# Mutating an antibody against a bacterial ACT domain-containing protein

Target, an ACT domain-containing protein (residues unprefixed): MAKAKKAKQLFFMIPDKAGLLDTVTAALAAAKVNISAICAYGMNRQATFMMTTSSNAKAKKALAKDKIRAKEYDVIVVEMSNKPGALQKVARRIGEAKINIKYMYGTPGAGKSATCVFSTSNDAKAIRLINK

Starting antibody Fv (heavy chain H: and light chain L:, each numbered sequentially): VH: EVKLVESGGGLVQPGGSLRLACATSGFDSDVSLISWVRQPPGKALEWLGFILRFRDVITTEYSASVKGRFTISRDNSQSSLYLQMNTLRAEDSATYYCARLKIFSIIPVDYWGQGTLVTVSA VL: DIVMTQSPSSLAVSAGEKVTMNCKSSQSVLSSLSGKELLAWYQQKPGQSPKLLIYWASNRASGVPDRFTGSGSGTDFALTISSVQAEDLAVYYCKQTGGLTTFGGGTKLEIK

Structure prediction before any mutation:
Amino acid sequence: MAKAKKAKQLFFMIPDKAGLLDTVTAALAAAKVNISAICAYGMNRQATFMMTTSSNAKAKKALAKDKIRAKEYDVIVVEMSNKPGALQKVARRIGEAKINIKYMYGTPGAGKSATCVFSTSNDAKAIRLINK
Amino acid sequence: EVKLVESGGGLVQPGGSLRLACATSGFDSDVSLISWVRQPPGKALEWLGFILRFRDVITTEYSASVKGRFTISRDNSQSSLYLQMNTLRAEDSATYYCARLKIFSIIPVDYWGQGTLVTVSA
Amino acid sequence: DIVMTQSPSSLAVSAGEKVTMNCKSSQSVLSSLSGKELLAWYQQKPGQSPKLLIYWASNRASGVPDRFTGSGSGTDFALTISSVQAEDLAVYYCKQTGGLTTFGGGTKLEIK
Repeated sequence: MAKAKKAKQLFFMIPDKAGLLDTVTAALAAAKVNISAICAYGMNRQATFMMTTSSNAKAKKALAKDKIRAKEYDVIVVEMSNKPGALQKVARRIGEAKINIKYMYGTPGAGKSATCVFSTSNDAKAIRLINK
Repeated sequence: EVKLVESGGGLVQPGGSLRLACATSGFDSDVSLISWVRQPPGKALEWLGFILRFRDVITTEYSASVKGRFTISRDNSQSSLYLQMNTLRAEDSATYYCARLKIFSIIPVDYWGQGTLVTVSA
Repeated sequence: DIVMTQSPSSLAVSAGEKVTMNCKSSQSVLSSLSGKELLAWYQQKPGQSPKLLIYWASNRASGVPDRFTGSGSGTDFALTISSVQAEDLAVYYCKQTGGLTTFGGGTKLEIK
């Protein structure tokens, strides 16, 4: 059974270069911040990072030391089984309700679960539909 | 459904200006990447630039061929965006498309308008 | 800027034949962040807007027939049509987004 809740996502865009993911993750590790989900995407010489963390306040402070200014945005976090089809079932419920998924990403969790992050056209309704 | 419709093309003299519009519908405007692409008659596609919006973050970028002469902008309603073309040259004659890439998605999808013709007569 | 060179500029084949067209980039289009080749293929039929066929070098877009296959990595990429149909008459463009977006010059496919 999938479980959804509101969360805050960090977002930043910086010039792309080799080793950038290592630099970002090392900065957060040094600050003892866990990353629960991450998406790093490069296009047109820009790198975009989106992530959920154990402490966005500590993450923002750590990133600022590398001159990275992260913003926070509302998202939903969905915990689900790490089994085939789990994500498809969640996505289908959202789609049947005519809620658009603006973006999503995920990271396998510890053990038998996975964490996915969604931004939708109606997050409150999406949470209710997923949790029913 | 996602739709893009270009308008504002026409005949213009060299050195003149023209403003193209791209009317958009069927998608959330606060997470979007829309490009302008042109195609001279019988020639290859040429990317001109994009406007990316992620929530309150707006980023534009331009090809070297049009940087400084063309500007991509968006209206307050966010249902339309524009390509302002200044100091037009004969080489700018083309069909102009706006195209949307659905970014940060499980499956990338492109949507294209039907294009609007710009003719710069010498 | 990354220059995309397509070859051949045109070709003609009989229906049912296999065709391969090539796209070479002046530099790598591999994203170190995602591990994806930021290379796409587009089809433009006469009088129509371009249509996405292939993204990330080898992934077919929704609704694209299985006869279209993208391949390659680094700087060398190919689009293969395993059994050409009459409706495949088009110009095919490669596009990269590893740097500022650029298109190749196109390959025109004609059916004999």

All structures and binding effects described here are computed predictions rather than measurements.

## Design 1: H:L33I/H:F50L/H:F54L/L:G99E

H:Leu33 rests on Met43, H:Phe50 on Asn44, and H:Phe54 on Phe11, Met50, Tyr73 and Tyr103, while L:Gly99 grazes Asn44 and Arg45. What does replacing all four do?

Prediction: The modelled interaction gets much weaker, so the starting antibody remains the baseline. H:Ile33 and H:Leu50 keep their partners and L:Glu99 forms a salt bridge with Arg45, but H:Leu54 retains only Phe11. Lost aromatic packing is a likely cause, though it is not isolated.

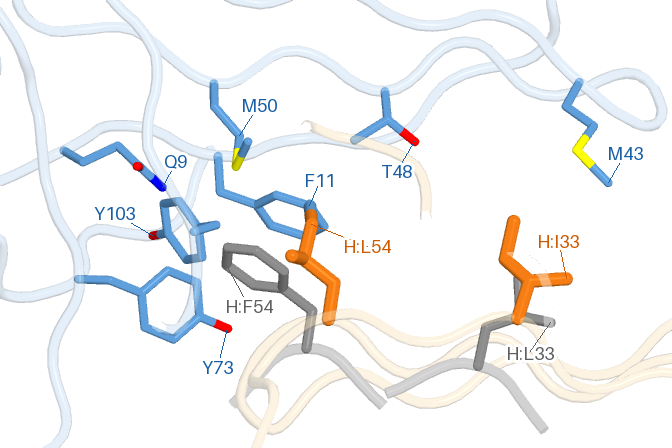
H:F54L and H:L33I with Phe11, Met43, Met50, Tyr73 and Tyr103 (old side chains gray, new ones orange, target residues blue). Only one of the repeated predictions is pictured each time, with dashes for its possible hydrogen bonds; the discussion ignores those that don't recur across predictions.

## Design 2: H:F104Y/L:L33R

H:Phe104 lies against Tyr41, Thr48 and Met50, and L:Leu33 against Ala40 and Ala47. How do more polar replacements fare?

Prediction: A weaker modelled interaction results. H:Tyr104 keeps its packing and hydrogen-bonds to Thr48, while L:Arg33 pairs with Asp16 but loses Ala47. The new bonds may not repay the cost of removing polar groups from water.

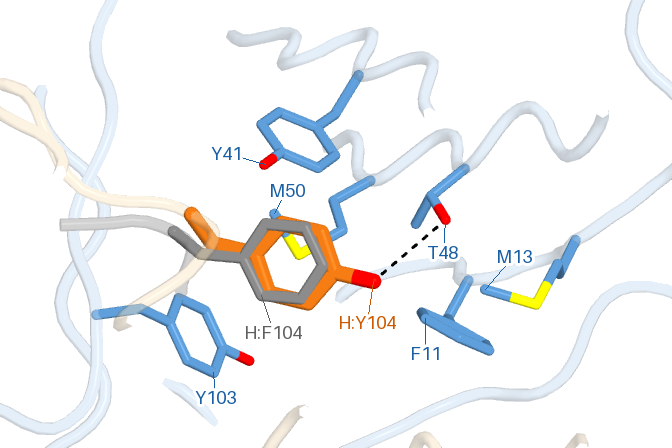
H:F104Y with Tyr41, Thr48 and Met50.

## Design 3: H:L33M/H:F54L/H:R55E/L:T101A

H:Leu33 contacts Met43, and H:Phe54 the patch around Phe11. H:Arg55 leans on Tyr73 and hydrogen-bonds to Tyr103, Ser119 and the Asp74 backbone, while L:Thr101 hydrogen-bonds to Asn44. What follows when all four change?

Prediction: The modelled interaction weakens greatly. No reliable pose emerges, so new contacts cannot explain the result, although losing the H:Phe54 ring is again a suspect.

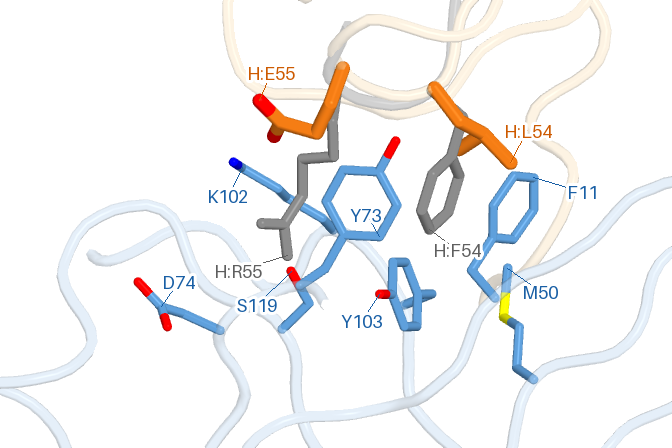
H:F54L and H:R55E with Phe11, Met50, Tyr73 and Tyr103.

## Design 4: H:V31Y/H:D56V/H:F104I/L:S34F

H:Val31 touches Tyr103, H:Asp56 bonds with Lys71 and Tyr73, and H:Phe104 meets Tyr41, Thr48 and Met50. L:Ser34 has no consistent partner. How does this combination compare with the baseline?

Prediction: Its modelled interaction is far weaker, and the antibody cannot be placed with confidence. Removing a charge and a ring, or adding bulk elsewhere, could be responsible.

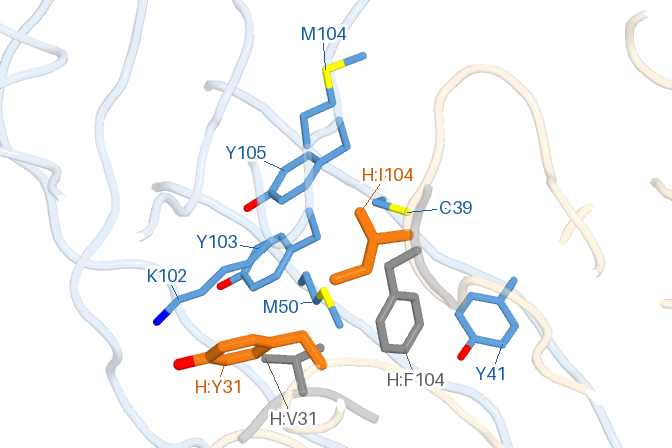
H:F104I and H:V31Y with Tyr41, Met50 and Tyr103.

## Design 5: H:F54M/H:R55F/H:D56E/H:I103V

H:Phe54, H:Arg55 and H:Asp56 all contact Tyr73, among other partners, whereas H:Ile103 makes no lasting contact. What happens when the loop's ring moves along one position amid these mutations?

Prediction: The modelled interaction gets weaker. H:Phe55 inherits the old ring's four partners, H:Met54 meets Phe11, Met13 and Thr48, H:Glu56 keeps the Lys71 salt bridge, and H:Val103 brushes Tyr41. With so much preserved, the contacts offer no clear explanation.

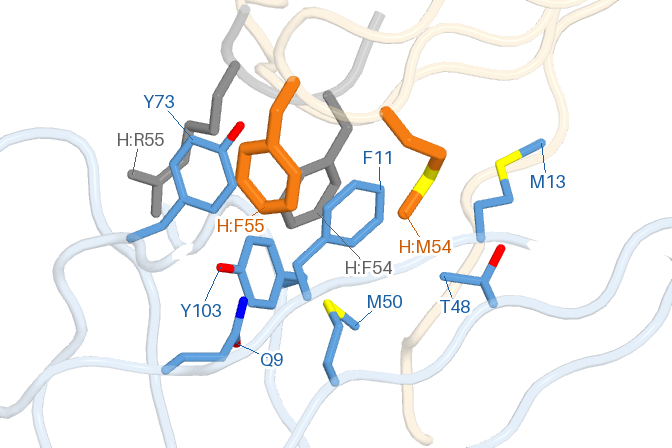
H:R55F and H:F54M with Phe11, Met13, Met50, Tyr73 and Tyr103.

## Design 6: H:D56P/H:F104V/L:S34G/L:G99S

H:Asp56 holds Lys71 and Tyr73, and H:Phe104 covers Tyr41, Thr48 and Met50. L:Ser34 and L:Gly99 make little contact. What is the effect of replacing them together?

Prediction: A much weaker modelled interaction follows, with no dependable pose. As in design 4, both the H:Asp56 charge and the H:Phe104 ring disappear, and proline may also distort its loop.

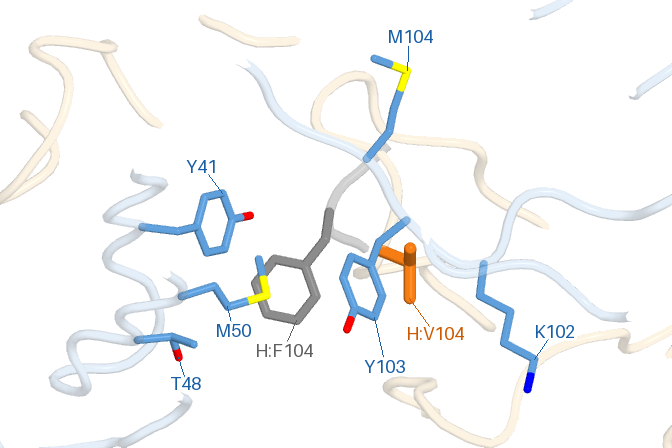
H:F104V, laid onto the earlier design's pose, with Tyr41, Thr48 and Met50.

## Design 7: L:G98K

L:Gly98, in CDR-L3, only skims Arg45. What does lysine do here?

Prediction: The modelled interaction gets stronger, and L:G98K joins the baseline. L:Lys98 forms a backbone-to-backbone hydrogen bond with Arg45, and L:Leu33 gains contact with Leu21. The benefit probably reflects loop shape more than charge, since lysine and arginine are both positive.

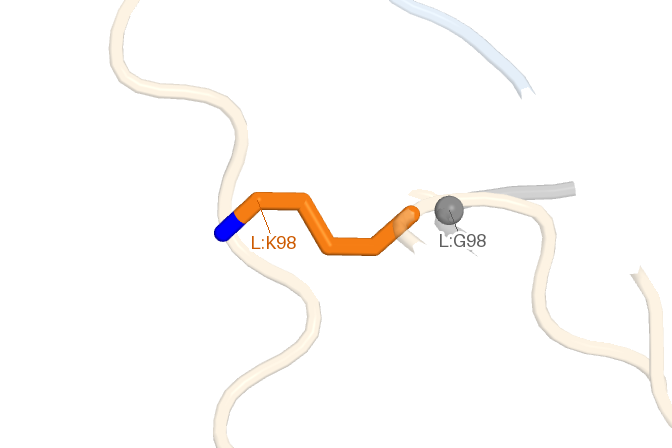
L:G98K, with no target residue near enough to draw.

## Design 8: H:D56I

H:Asp56, in CDR-H2, makes a salt bridge with Lys71 and a hydrogen bond with Tyr73. How does isoleucine compare?

Prediction: It makes the modelled interaction weaker. H:Ile56 hardly reaches either partner and its nonpolar side chain can form neither bond, which probably accounts for the loss.

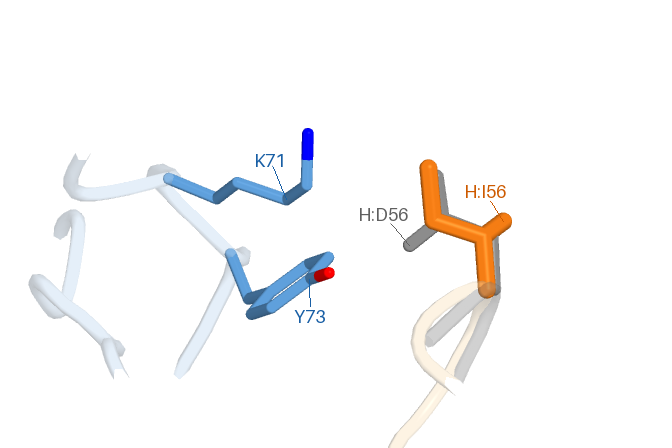
H:D56I with Lys71 and Tyr73.

## Design 9: H:F50E/H:L52F

H:Phe50 sits against Asn44, and H:Leu52 against Met13. What comes of placing an acid at the first position and a ring at the second?

Prediction: The modelled interaction is about unchanged, and neither mutation is kept. H:Glu50 trades packing for a hydrogen bond to Asn44, while H:Phe52 still meets Met13. Both swaps may be neutral, or they may cancel.

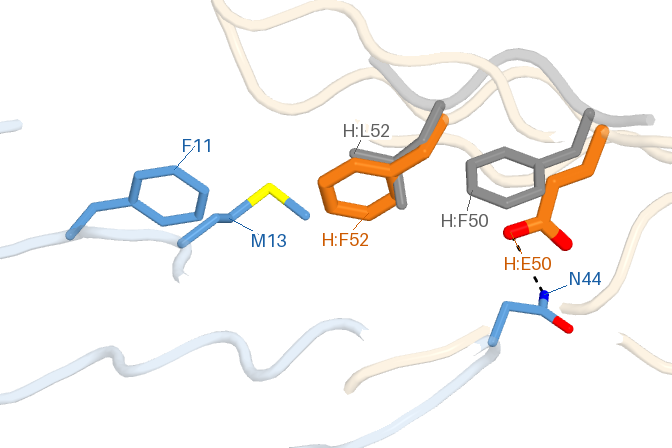
H:L52F and H:F50E with Phe11, Met13 and Asn44.

## Design 10: H:R55E

H:Arg55 lies along Tyr73 and hydrogen-bonds to Tyr103, Ser119 and the Asp74 backbone. What does reversing its charge do?

Prediction: The modelled interaction holds roughly steady, and the baseline keeps arginine. H:Glu55 loses those hydrogen bonds but stays against Tyr73, suggesting that they add little net benefit.

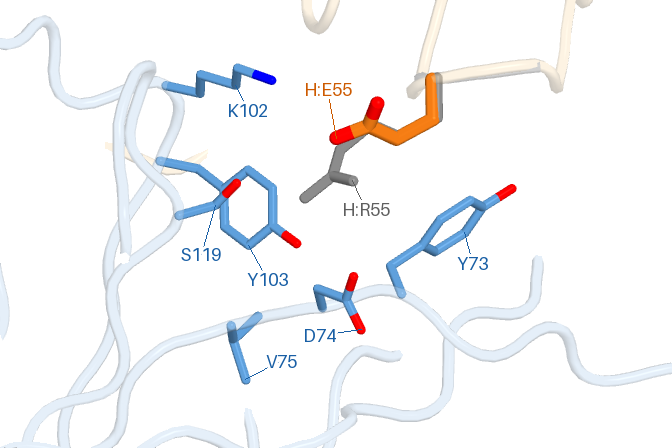
H:R55E with Tyr73, Asp74, Tyr103 and Ser119.

## Design 11: H:F50D/H:V57F

H:Phe50 contacts Asn44, while H:Val57 touches Phe11 and Lys71. How does this pairing of an acid and a ring fare?

Prediction: A stronger modelled interaction carries both mutations into the baseline. H:Asp50 hydrogen-bonds to Asn44, and H:Phe57 settles against Phe11 and Met13. A ring plausibly suits these hydrophobic neighbors, as an acid suits the Asn44 amide, but their contributions cannot be separated.

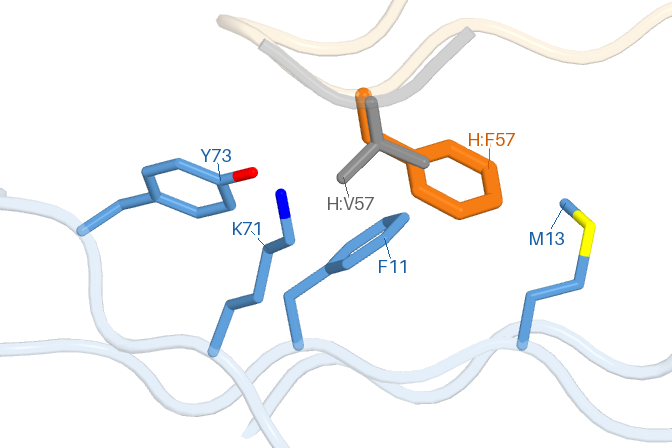
H:V57F with Phe11, Met13, Lys71 and Tyr73.

## Design 12: H:F54Y/H:D56V/H:F104K/L:L33Y

H:Phe54 and H:Phe104 occupy the aromatic surface around Met50, H:Asp56 engages Lys71 and Tyr73, and L:Leu33 touches Ala40, Ala47 and Phe49. What happens when all are replaced?

Prediction: The modelled interaction becomes far weaker. The pose shifts, with H:Tyr54 hydrogen-bonding to Tyr41 and L:Tyr33 to Asp16. H:Val56 lacks the salt bridge, H:Lys104 finds no stable partner, and CDR-H1 loses contacts with Lys102 and Tyr103. Several anchors appear to fail together.

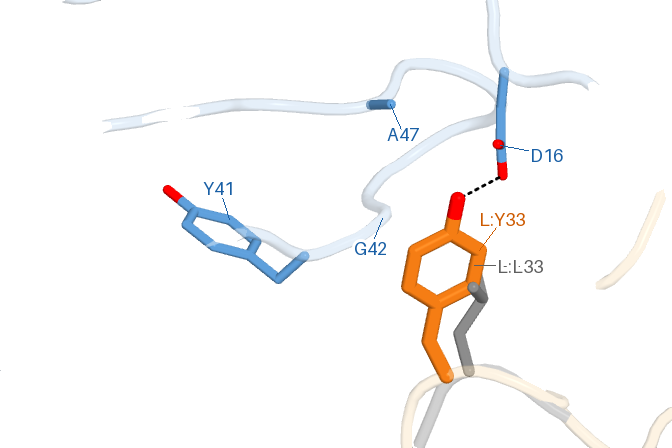
L:L33Y with Asp16, Tyr41, Gly42 and Ala47, the old binder laid onto the new pose.

## Design 13: H:D56E

H:Asp56 still bonds with Lys71 and Tyr73. What is the effect of the same charge on a side chain one carbon longer?

Prediction: The modelled interaction gets weaker. H:Glu56 touches Tyr73 but makes neither bond, and a salt bridge between H:Glu61 and Arg45 also disappears. Geometry seems to matter here as well as charge.

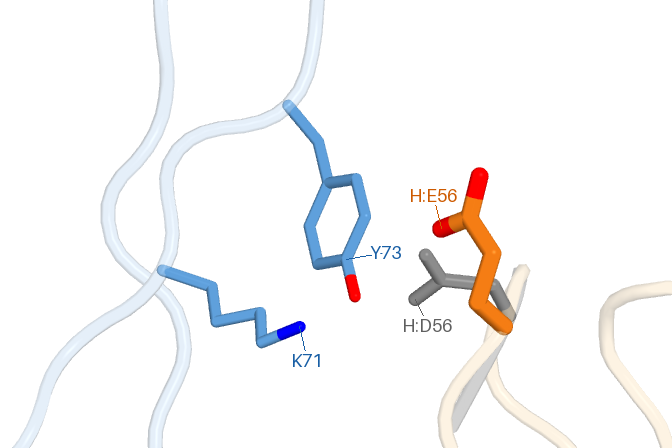
H:D56E with Lys71 and Tyr73.

## Design 14: H:D28Q/H:V31R/H:D50E/H:T59S

In the baseline, H:Asp28 pairs with Lys102, H:Val31 rests on Tyr103, H:Asp50 hydrogen-bonds to Asn44, and H:Thr59 grazes Met13. What do these four mutations bring?

Prediction: They leave the modelled interaction much weaker. In a shifted pose, H:Gln28 and H:Ser59 lack steady partners, H:Arg31 just reaches Lys102, and H:Glu50 switches to Arg45. Making CDR-H1 more positive beside Lys102 may contribute.

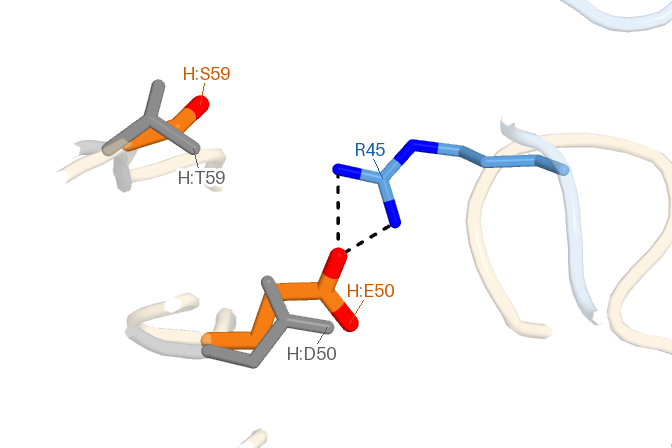
H:D50E and H:T59S with Arg45, the old binder laid onto the new pose.

## Design 15: H:R55F/H:D56E/H:I103V/L:S31D

H:Arg55 contacts Tyr73, Asp74 and Tyr103, H:Asp56 holds Lys71 and Tyr73, and H:Ile103 now touches Tyr41. L:Ser31 has no regular partner. How does this set perform?

Prediction: The modelled interaction grows stronger, and all four mutations are kept. H:Phe55 lies against Tyr73, Lys102 and Tyr103, while H:Glu56 hydrogen-bonds to Tyr73 but loses Lys71. H:Val103 meets Tyr41 and Met43, and L:Asp31 hydrogen-bonds to the Gly42 backbone despite the like charge of nearby Asp16.

Broader packing and the new bond may outweigh H:D56E, which is unfavorable alone. Design 5 shares three of these mutations but removes H:Phe54, hinting that this ring matters, although it also lacks L:S31D and has an earlier baseline.

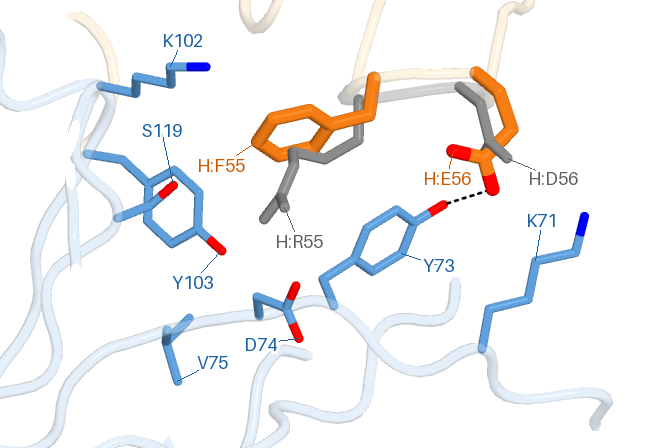
H:R55F and H:D56E with Lys71, Tyr73, Lys102 and Tyr103.

## The resulting antibody

Design 15 is the best overall, with a modelled interaction much stronger than the starting antibody's and a confidently predicted interface. It carries H:F50D/H:R55F/H:D56E/H:V57F/H:I103V/L:S31D/L:G98K.

Final sequence: VH: EVKLVESGGGLVQPGGSLRLACATSGFDSDVSLISWVRQPPGKALEWLGDILRFFEFITTEYSASVKGRFTISRDNSQSSLYLQMNTLRAEDSATYYCARLKVFSIIPVDYWGQGTLVTVSA VL: DIVMTQSPSSLAVSAGEKVTMNCKSSQSVLDSLSGKELLAWYQQKPGQSPKLLIYWASNRASGVPDRFTGSGSGTDFALTISSVQAEDLAVYYCKQTKGLTTFGGGTKLEIK

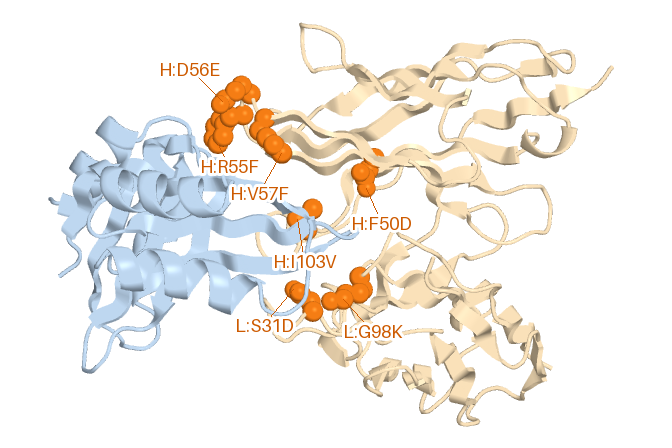
The final complex, with the target pale blue, the binder pale orange and side chains that differ from the start as orange spheres.

## What this target wants from a binder

The predictions favor aromatic rings over the surface formed by Phe11, Met13, Tyr41, Met50, Tyr73 and Tyr103. H:Phe54 and H:Phe104 appear central: every design replacing either has a weaker modelled interaction, though neither is mutated alone. H:Phe55 and H:Phe57 extend that coverage, and L:Leu33 fits a nonpolar patch around Ala40 and Ala47.

Around this core, the predictions favor hydrogen bonds to the stretch from Gly42 to Arg45, supplied by H:Asp50, L:Asp31 and the CDR-L3 backbone, along with CDR-H1 acids near Lys102. In single mutations, H:Asp56 is preferred to both isoleucine and glutamate. The predictions argue against removing the central rings, putting charge on hydrophobic anchors, or adding positive charge beside Lys102.